Target, enamine deaminase RidA: MGIGDVAAQTEQVLKNIEATLAAAGARLEHVVKWTVYVVHGHSARAGFEVFMRYGGKRGKPPALTVVFVAALADPNFLVEIEAIAVVPEP

Starting antibody Fv, with heavy chain (HC) and light chain (LC) each numbered sequentially: VH: QVQLQQSGPELVRPGVSVKISCKGSGHTSTVPFSHWVRQSHVKSLEWIGVISLKTGEINYNQRFKGKATMTVDKSSSTAYLELARLTSEDSAIYYCSRSTDPLFEIMDYWGQGTTLTVSS VL: DIMLTQSPLSLPVSLGDQASISCRSSQGLLFPLGFNALEWYLQKPGQSPKLLIYKASERFSGVPDRFSGSGSGTDFILKISRVEAEDLGVYYCFQGLLSPYTFGGGTKLEIK

In silico complex, binder last:
């Protein structure tokens, strides 16, 4: 149960963000800023490997901030991700 | 200001298991990530995996899943590597290392190495 | 897996020479935070490896300034401006971008 918890949570958060973006007519490649919060003592590396699968590896990488925190509001969560996207005009 | 002391050399027969220890001393809370790396005569250094002494979270190199088991004892700042079903191909020097930077996996401190010889 | 290829395999030098060691990666090593996930380690005879350079070009604490790292993308170089006897040993590059993390095959710096 402990192995890959950060990775599994990262994947779920990114799926949720992708669904929210799709409802607004956008995709993950429209994100211009990511902010990632990780509970201190957990490795952010597992989440980064998932993030690189989802995030735009192509030549316009968005800005990225990573912060280590004492805890998140729900103690079962090890990672939280926020995104800012620029929605394309029709 | 962190020192890592590994258990002594092992000479074993094929098919058995061995457990190598790596005890940290000094300011070990600043280096919560323990890596294991092996070095053999025929291969370069191979990264086996990393385990957090704070959380117990593990990331294994896929090649070593089933062969290697990493555990920790938080109270003694000791990491363990157990190697199962040993063959002569497992003969190597096994190093532990510790890191402070969870983003980069930078291996700041290294133990002295534990030589494992699996007799044929 | 990301493969790291070092050259030369052996580099004989005289003390005081400049030395240059190459590491080529099978793919780019640029981390999303804007730095290359490449490190250099020195293993002196009979010792464990020790970190010299991280982020391709940053010297680790206590490492003399005669060591410098450079490069980006797939091609990286470690330079020693004036080799001293304490610099002899095997140099390894290492990538920490993608699991499994991997080392280069090593370059032995030795006296000719």
């Amino acid at each position: 149960m402990g192995i890959g918890d950060v990775a599994a949570q990262t994947e779920q958060v990114l799926k949720n963000i992708e669904a929210t973006l799709a409802a607004a007519g956008a995709r993950l490649e429209h994100v211009v800023k990511w902010t990632v919060y990780v509970v201190h003592g957990h490795s952010a590396r597992a989440g980064f490997e998932v993030f690189m699968r989802y995030g735009g590896k192509r030549g316009k990488p968005p800005a990225l901030t990573v912060v280590f925190v004492a805890a998140l509001a729900d103690p079962n969560f090890l990672v939280e991700i926020e995104a800012i996207a620029v929605v394309p005009e029709p | 200001q962190v020192q890592l002391q590994q258990s002594g050399p092992e000479l074993v027969r094929p098919g058995v298991s061995v457990k190598i220890s790596c005890k940290g001393s000094g300011h070990t809370s600043t280096v919560p990530f323990s890596h294991w790396v092996r070095q053999s005569h025929v291969k370069s250094l191979e990264w086996i995996g990393v385990i957090s002494l704070k959380t117990g979270e593990i990331n294994y190199n896929q090649r070593f899943k089933g062969k290697a088991t990493m555990t920790v004892d938080k109270s003694s700042s000791t990491a363990y590597l157990e190697l199962a079903r040993l063959t002569s191909e497992d003969s190597a020097i096994y190093y532990c290392s510790r890191s402070t930077d969870p983003l980069f996996e930078i291996m700041d401190y290294w133990g002295q190495g534990t030589t494992l010889t699996v007799s044929s | 897996d990301i493969m790291l290829t070092q050259s030369p395999l052996s580099l004989p030098v005289s003390l005081g020479d400049q030395a240059s060691i190459s590491c080529r990666s099978s793919q780019g090593l640029l981390f999303p935070l804007g730095f290359n996930a490449l490190e250099w380690y020195l293993q002196k005879p009979g010792q464990s490896p020790k970190l010299l350079i991280y982020k391709a070009s940053e010297r680790f604490s206590g490492v003399p300034d005669r060591f410098s790292g450079s490069g980006s993308g797939t091609d990286f170089i470690l330079k020693i401006s004036r080799v001293e006897a304490e610099d002899l040993g095997v140099y390894y590059c290492f990538q920490g971008l993608l699991s499994p993390y991997t080392f280069g095959g090593g370059t032995k710096l030795e006296i000719k």

All structures and effects described here are computed rather than measured, with each predicted complex assessed at its binding interface.

## Mutant 1: CDR-H3

With HC T100E and HC F104L, predicted affinity rises, and this mutant becomes the working design. The starting antibody has no reliable modelled placement on RidA, whereas the mutant does. Neither new side chain touches the target consistently, so the benefit may come indirectly, through the shape of CDR-H3.

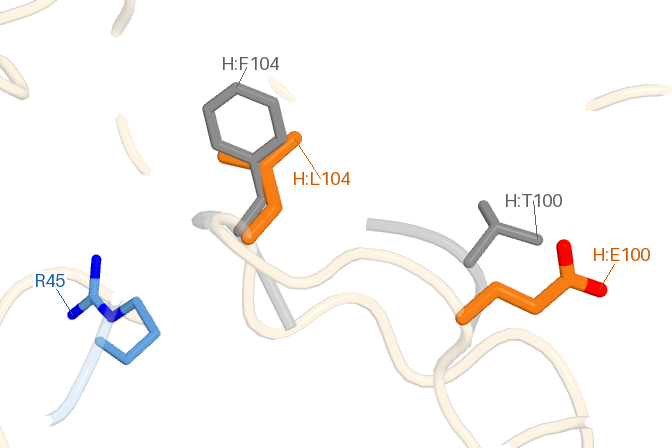
HC F104L and HC T100E are shown with target R45, with old side chains in gray, new ones in orange and target residues in blue. The close-ups each come from a single predicted structure, whose polar contacts are dashed; the text counts only contacts that most of the models share.

## Mutant 2: CDR-L1 and CDR-L3

LC L33P with LC L98Y is predicted to be neutral, leaving the working design unchanged. The proline keeps the leucine's contact with target L64 but not V66, while the tyrosine rests on target F48 instead of M52. Hydrogen bonds to target S43 and R45 are rearranged, and HC E105 loses its salt bridge to R45. Gains and losses appear to cancel.

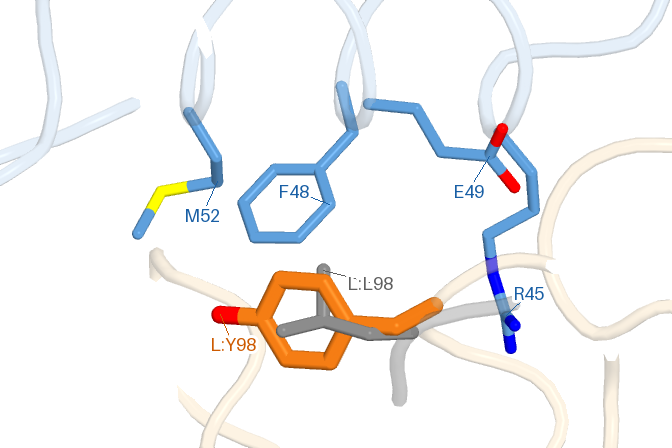
LC L98Y is shown with target R45, F48, E49 and M52.

## Mutant 3: CDR-H2 and CDR-L1

For HC N59F with LC F31V, the predicted effect is negative, and the complex can no longer be modelled with confidence. HC N59 only grazes target E49, but LC F31 lies against target F48. Losing that aromatic packing is a plausible cause, although the added bulk at HC 59 may also contribute.

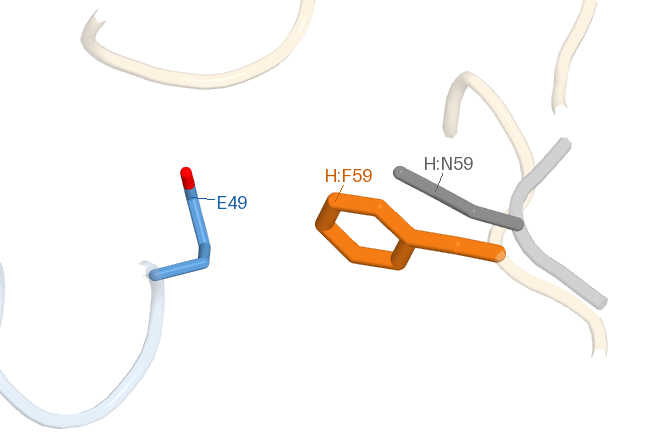
HC N59F is shown with target E49.

## Mutant 4: CDR-H2 and CDR-L3

Combining HC T55L with LC Y101I lowers predicted affinity and leaves the binding mode uncertain. In the working design, HC T55 packs against target H42 and LC Y101 hydrogen-bonds to target E49. Isoleucine cannot make that bond, and leucine may fit poorly beside H42, but the two effects cannot be separated.

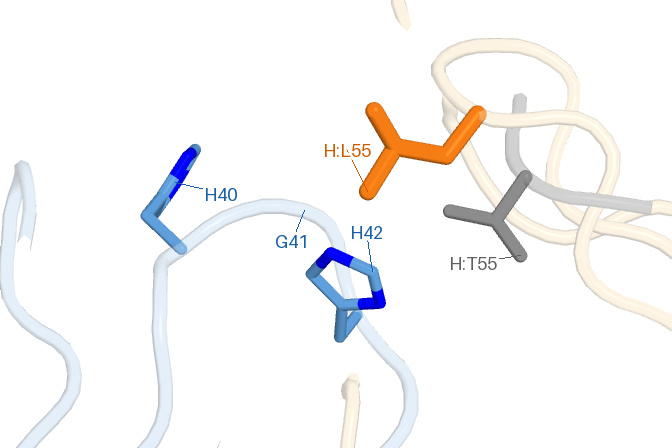
HC T55L is shown with target H40, G41 and H42.

## Mutant 5: CDR-H2 and CDR-H3

The pair HC E57V and HC E105Y is predicted to be deleterious, and no dependable placement emerges. HC E57 lies against target H42 and hydrogen-bonds to it, while HC E105 forms a salt bridge with target R45. Removing both carboxylates probably deprives this polar part of the target of suitable partners.

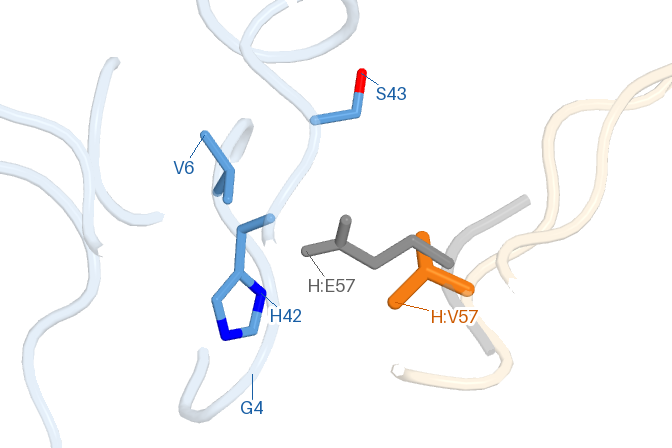
HC E57V is shown with target G4, V6, H42 and S43.

## Mutant 6: CDR-H2 and CDR-L3

HC T55V with LC Y101W has a positive predicted effect, and both substitutions enter the working design. Valine, similar to threonine in shape but nonpolar, contacts target G41 as well as H42. Tryptophan gives up the hydrogen bond to target E49 and lies against target R45, whose long, cationic side chain suits an aromatic partner.

Elsewhere, HC F33 gains contact with target H42, HC S52 bonds to the target G41 backbone, and HC L103 reaches target F48. These gains appear to outweigh the loss of the HC E105 salt bridge and of backbone hydrogen bonds from HC P102 to target S43 and from LC L97 to target R45.

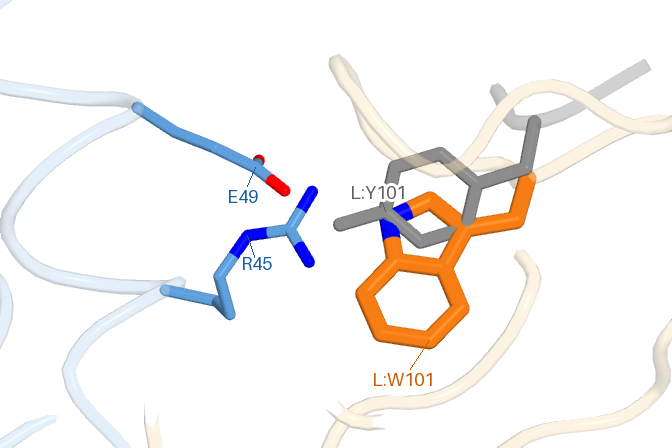
LC Y101W is shown with target R45 and E49.

## Mutant 7: CDR-H3 and CDR-L3

When HC L103Y accompanies LC L98Y, predicted affinity falls. HC Y103 keeps the backbone hydrogen bond to target R45 and contacts target F68 as well as F48. However, LC Y98 only brushes target E49 and M52, where leucine packs well, and LC L97 loses M52. The looser fit of CDR-L3 on this target helix may explain the decline.

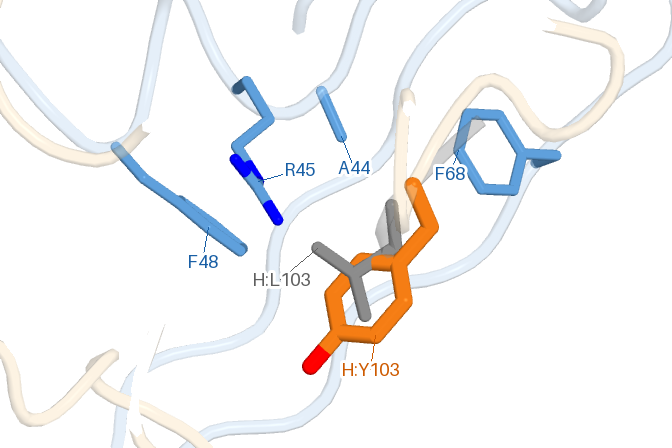
HC L103Y is shown with target A44, R45, F48 and F68.

## Mutant 8: CDR-L1 and CDR-L3

The predicted effect of LC P32T with LC L98Y is negative. Threonine retains the proline's contact with target M52 but loses F48, and tyrosine retains target E49 but loses M52. Both changes uncover hydrophobic surface on the helix, which probably costs favorable packing.

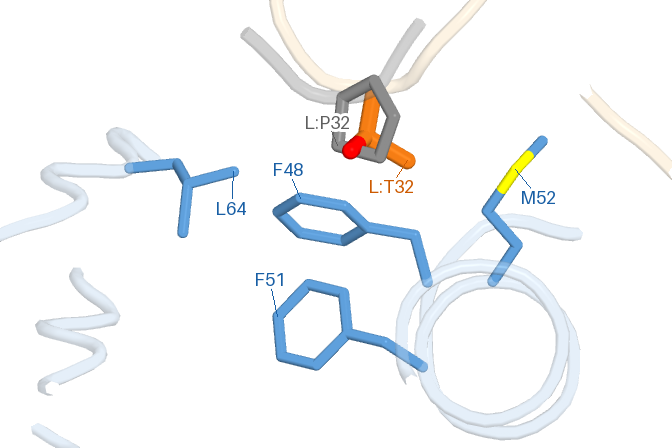
LC P32T is shown with target F48, F51, M52 and L64.

## Mutant 9: CDR-H3

HC L103Q alone is predicted to be deleterious. The backbone hydrogen bond to target R45 survives, but packing against target F48 disappears, as does a bond from HC E57 to the target S43 backbone. A polar amide is apparently a poor replacement for leucine beside this aromatic ring.

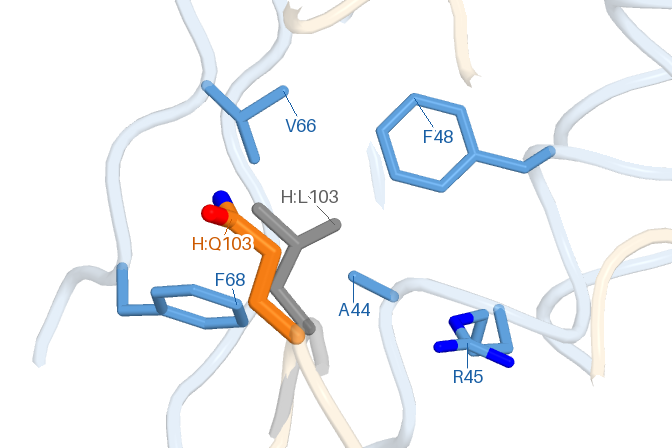
HC L103Q is shown with target A44, R45, F48, V66 and F68.

## Mutant 10: CDR-H3

HC L103I leaves predicted affinity essentially unchanged, and leucine is retained. Isoleucine preserves the interactions with target R45 and F48 and also reaches V66 and F68, while LC P32 loses contact with F48. The site appears to accept either aliphatic isomer, and additional contacts do not guarantee a gain.

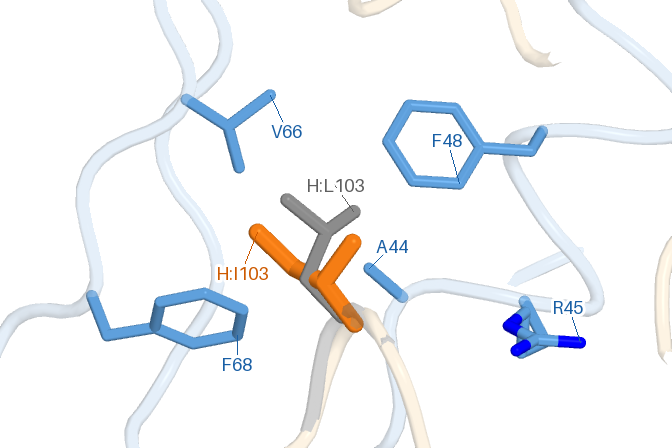
HC L103I is shown with target A44, R45, F48, V66 and F68.

## Mutant 11: CDR-H2

With HC N59L, predicted affinity falls. Asparagine makes only marginal contact with target E49, and leucine is equally peripheral to target A46. These contacts do not explain the loss.

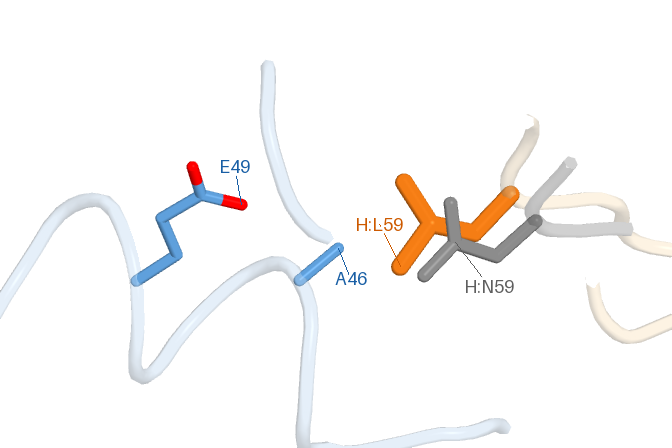
HC N59L is shown with target A46 and E49.

## Mutant 12: CDR-H3 and CDR-L3

HC L104D with LC L97Y has a negative predicted effect. Tyrosine maintains the leucine's contact with target M52. Aspartate, despite its complementary charge, scarcely touches target R45 and loses the backbone hydrogen bond that leucine makes to it. HC P102 also loses its backbone bond to target A44, suggesting that CDR-H3 sits less well.

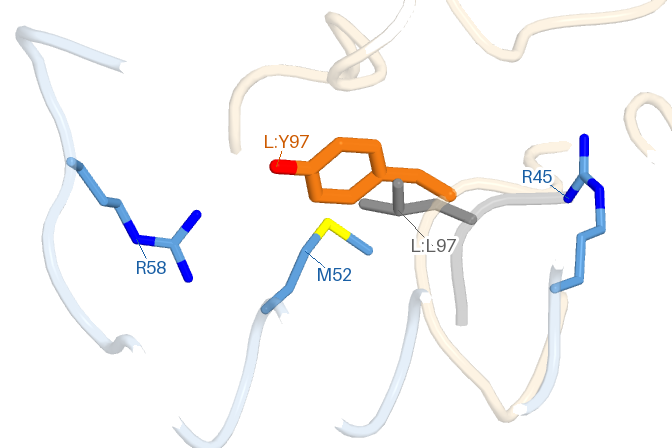
LC L97Y is shown with target R45, M52 and R58.

## Mutant 13: CDR-H3

HC P102L is predicted to be beneficial and is carried forward. Proline contacts target F68 and forms a backbone hydrogen bond with target A44. Leucine gives up that bond but packs against both H40 and F68. Its longer nonpolar side chain probably covers these two target rings more effectively.

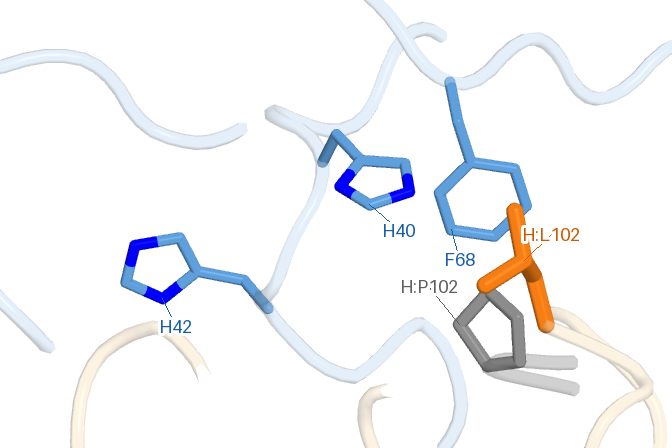
HC P102L is shown with target H40, H42 and F68.

## Mutant 14: CDR-H2

On reverting HC V55T, predicted affinity falls sharply, and the placement of the antibody becomes uncertain. Valine packs against target G41 and H42, and threonine differs only by a hydroxyl in place of a methyl group. This isolates valine's importance in the working design and suggests that the loop needs a nonpolar contact here.

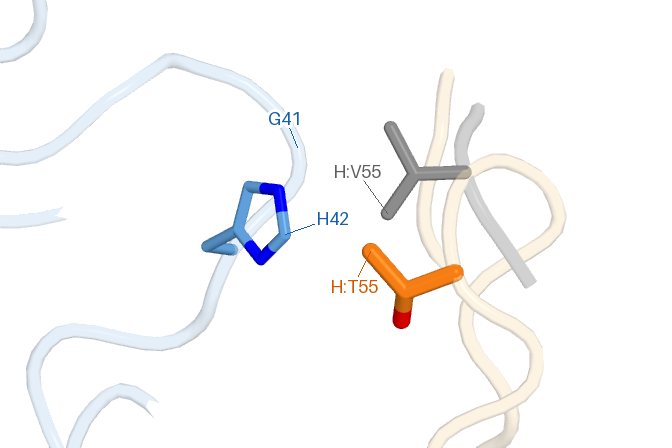
HC V55T is shown with target G41 and H42.

## Mutant 15: CDR-H3 and CDR-L3

For HC I106L with LC G96T, the predicted effect is positive, and both join the working design. Neither residue at HC 106 makes lasting target contact, and LC T96 keeps glycine's backbone hydrogen bond to target R45. LC L33 gains packing against target V66. The benefit may reflect subtle loop adjustments and cannot be assigned to either substitution.

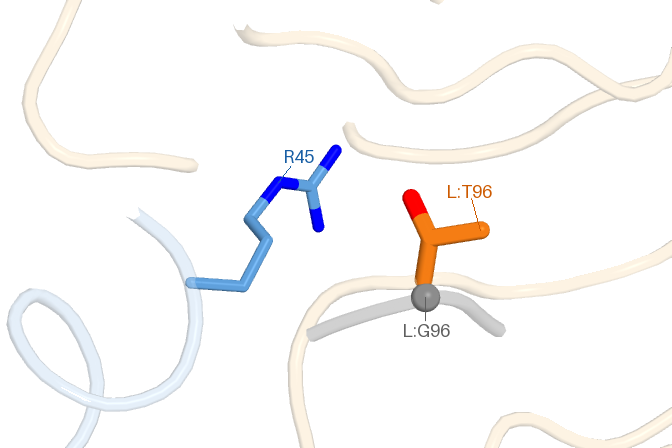
LC G96T is shown with target R45.

## Mutant 16: CDR-H3

HC L103W is predicted to be strongly deleterious. Tryptophan keeps contact with target F48 and F68 and adds A44, but the backbone hydrogen bond to target R45 is lost. LC P32 also separates from target F51. The indole is probably too large for a site that accommodates leucine or isoleucine.

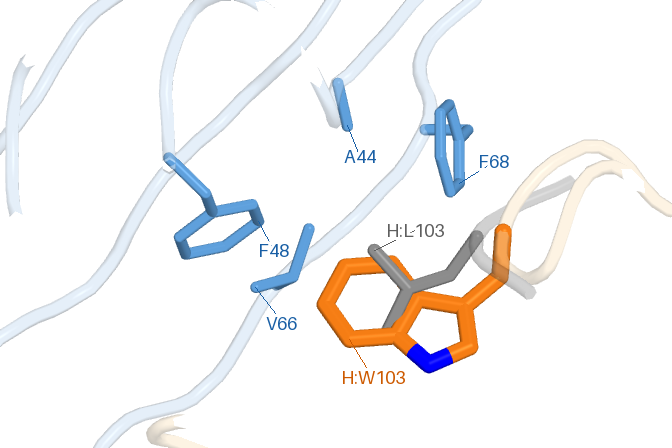
HC L103W is shown with target A44, F48, V66 and F68.

## Mutant 17: CDR-H3 and CDR-L3

Pairing HC L102H with LC L97I lowers predicted affinity. Histidine keeps the packing against target H40 and F68 and adds a hydrogen bond to H40, while isoleucine still contacts target M52. HC F33 loses contact with target G41. The new bond may not offset the cost of burying a polar ring, although either substitution could be responsible.

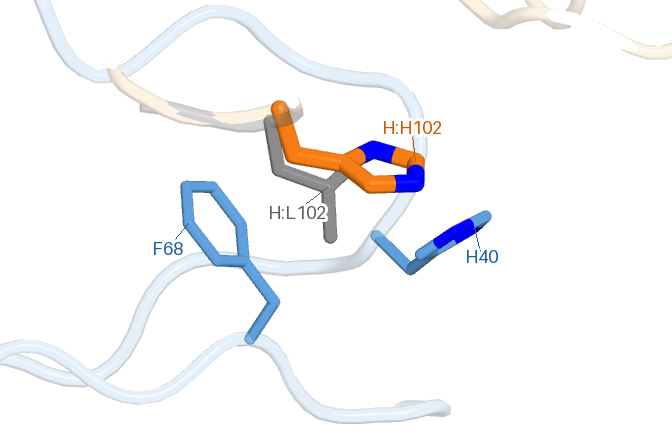
HC L102H is shown with target H40 and F68.

## Final design and target preferences

The best design overall is mutant 15, which carries HC T55V, T100E, P102L, F104L and I106L, together with LC G96T and Y101W. Its predicted affinity is far higher than that of the starting antibody, and its interface is modelled with confidence.

Final sequence: VH: QVQLQQSGPELVRPGVSVKISCKGSGHTSTVPFSHWVRQSHVKSLEWIGVISLKVGEINYNQRFKGKATMTVDKSSSTAYLELARLTSEDSAIYYCSRSEDLLLELMDYWGQGTTLTVSS VL: DIMLTQSPLSLPVSLGDQASISCRSSQGLLFPLGFNALEWYLQKPGQSPKLLIYKASERFSGVPDRFSGSGSGTDFILKISRVEAEDLGVYYCFQTLLSPWTFGGGTKLEIK

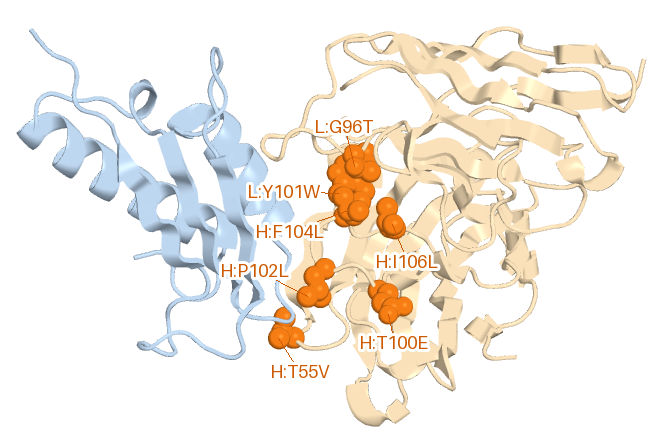
The whole final complex is shown with the target in pale blue, the binder in pale orange and side chains that differ from the start as orange spheres.

At the target loop from H40 to S43, the predictions favor mixed chemistry. HC F33 and especially HC V55 supply nonpolar packing, while HC S52, K54, E57 and E105 supply hydrogen bonds. Target R45 is held by backbone hydrogen bonds from HC L103, HC L104 and LC T96, and by the aromatic side chains of LC F31 and W101.

On the hydrophobic surface formed by target F48, F51, M52, L64, V66 and F68, the predictions favor nonpolar side chains of matching size. These are leucine at HC 102, leucine or isoleucine at HC 103, and LC F31, P32, L33 and L97. LC L98 and the backbone of LC S99 engage the neighboring target E49.

Single substitutions argue against threonine at HC 55, leucine at HC 59, and glutamine or tryptophan at HC 103. Evidence from paired substitutions is less direct, but it discourages aspartate at HC 104, tyrosine at LC 98 and removing HC E57 and E105 together. Overall, the predictions favor snug nonpolar packing that preserves the backbone hydrogen bonds to target R45.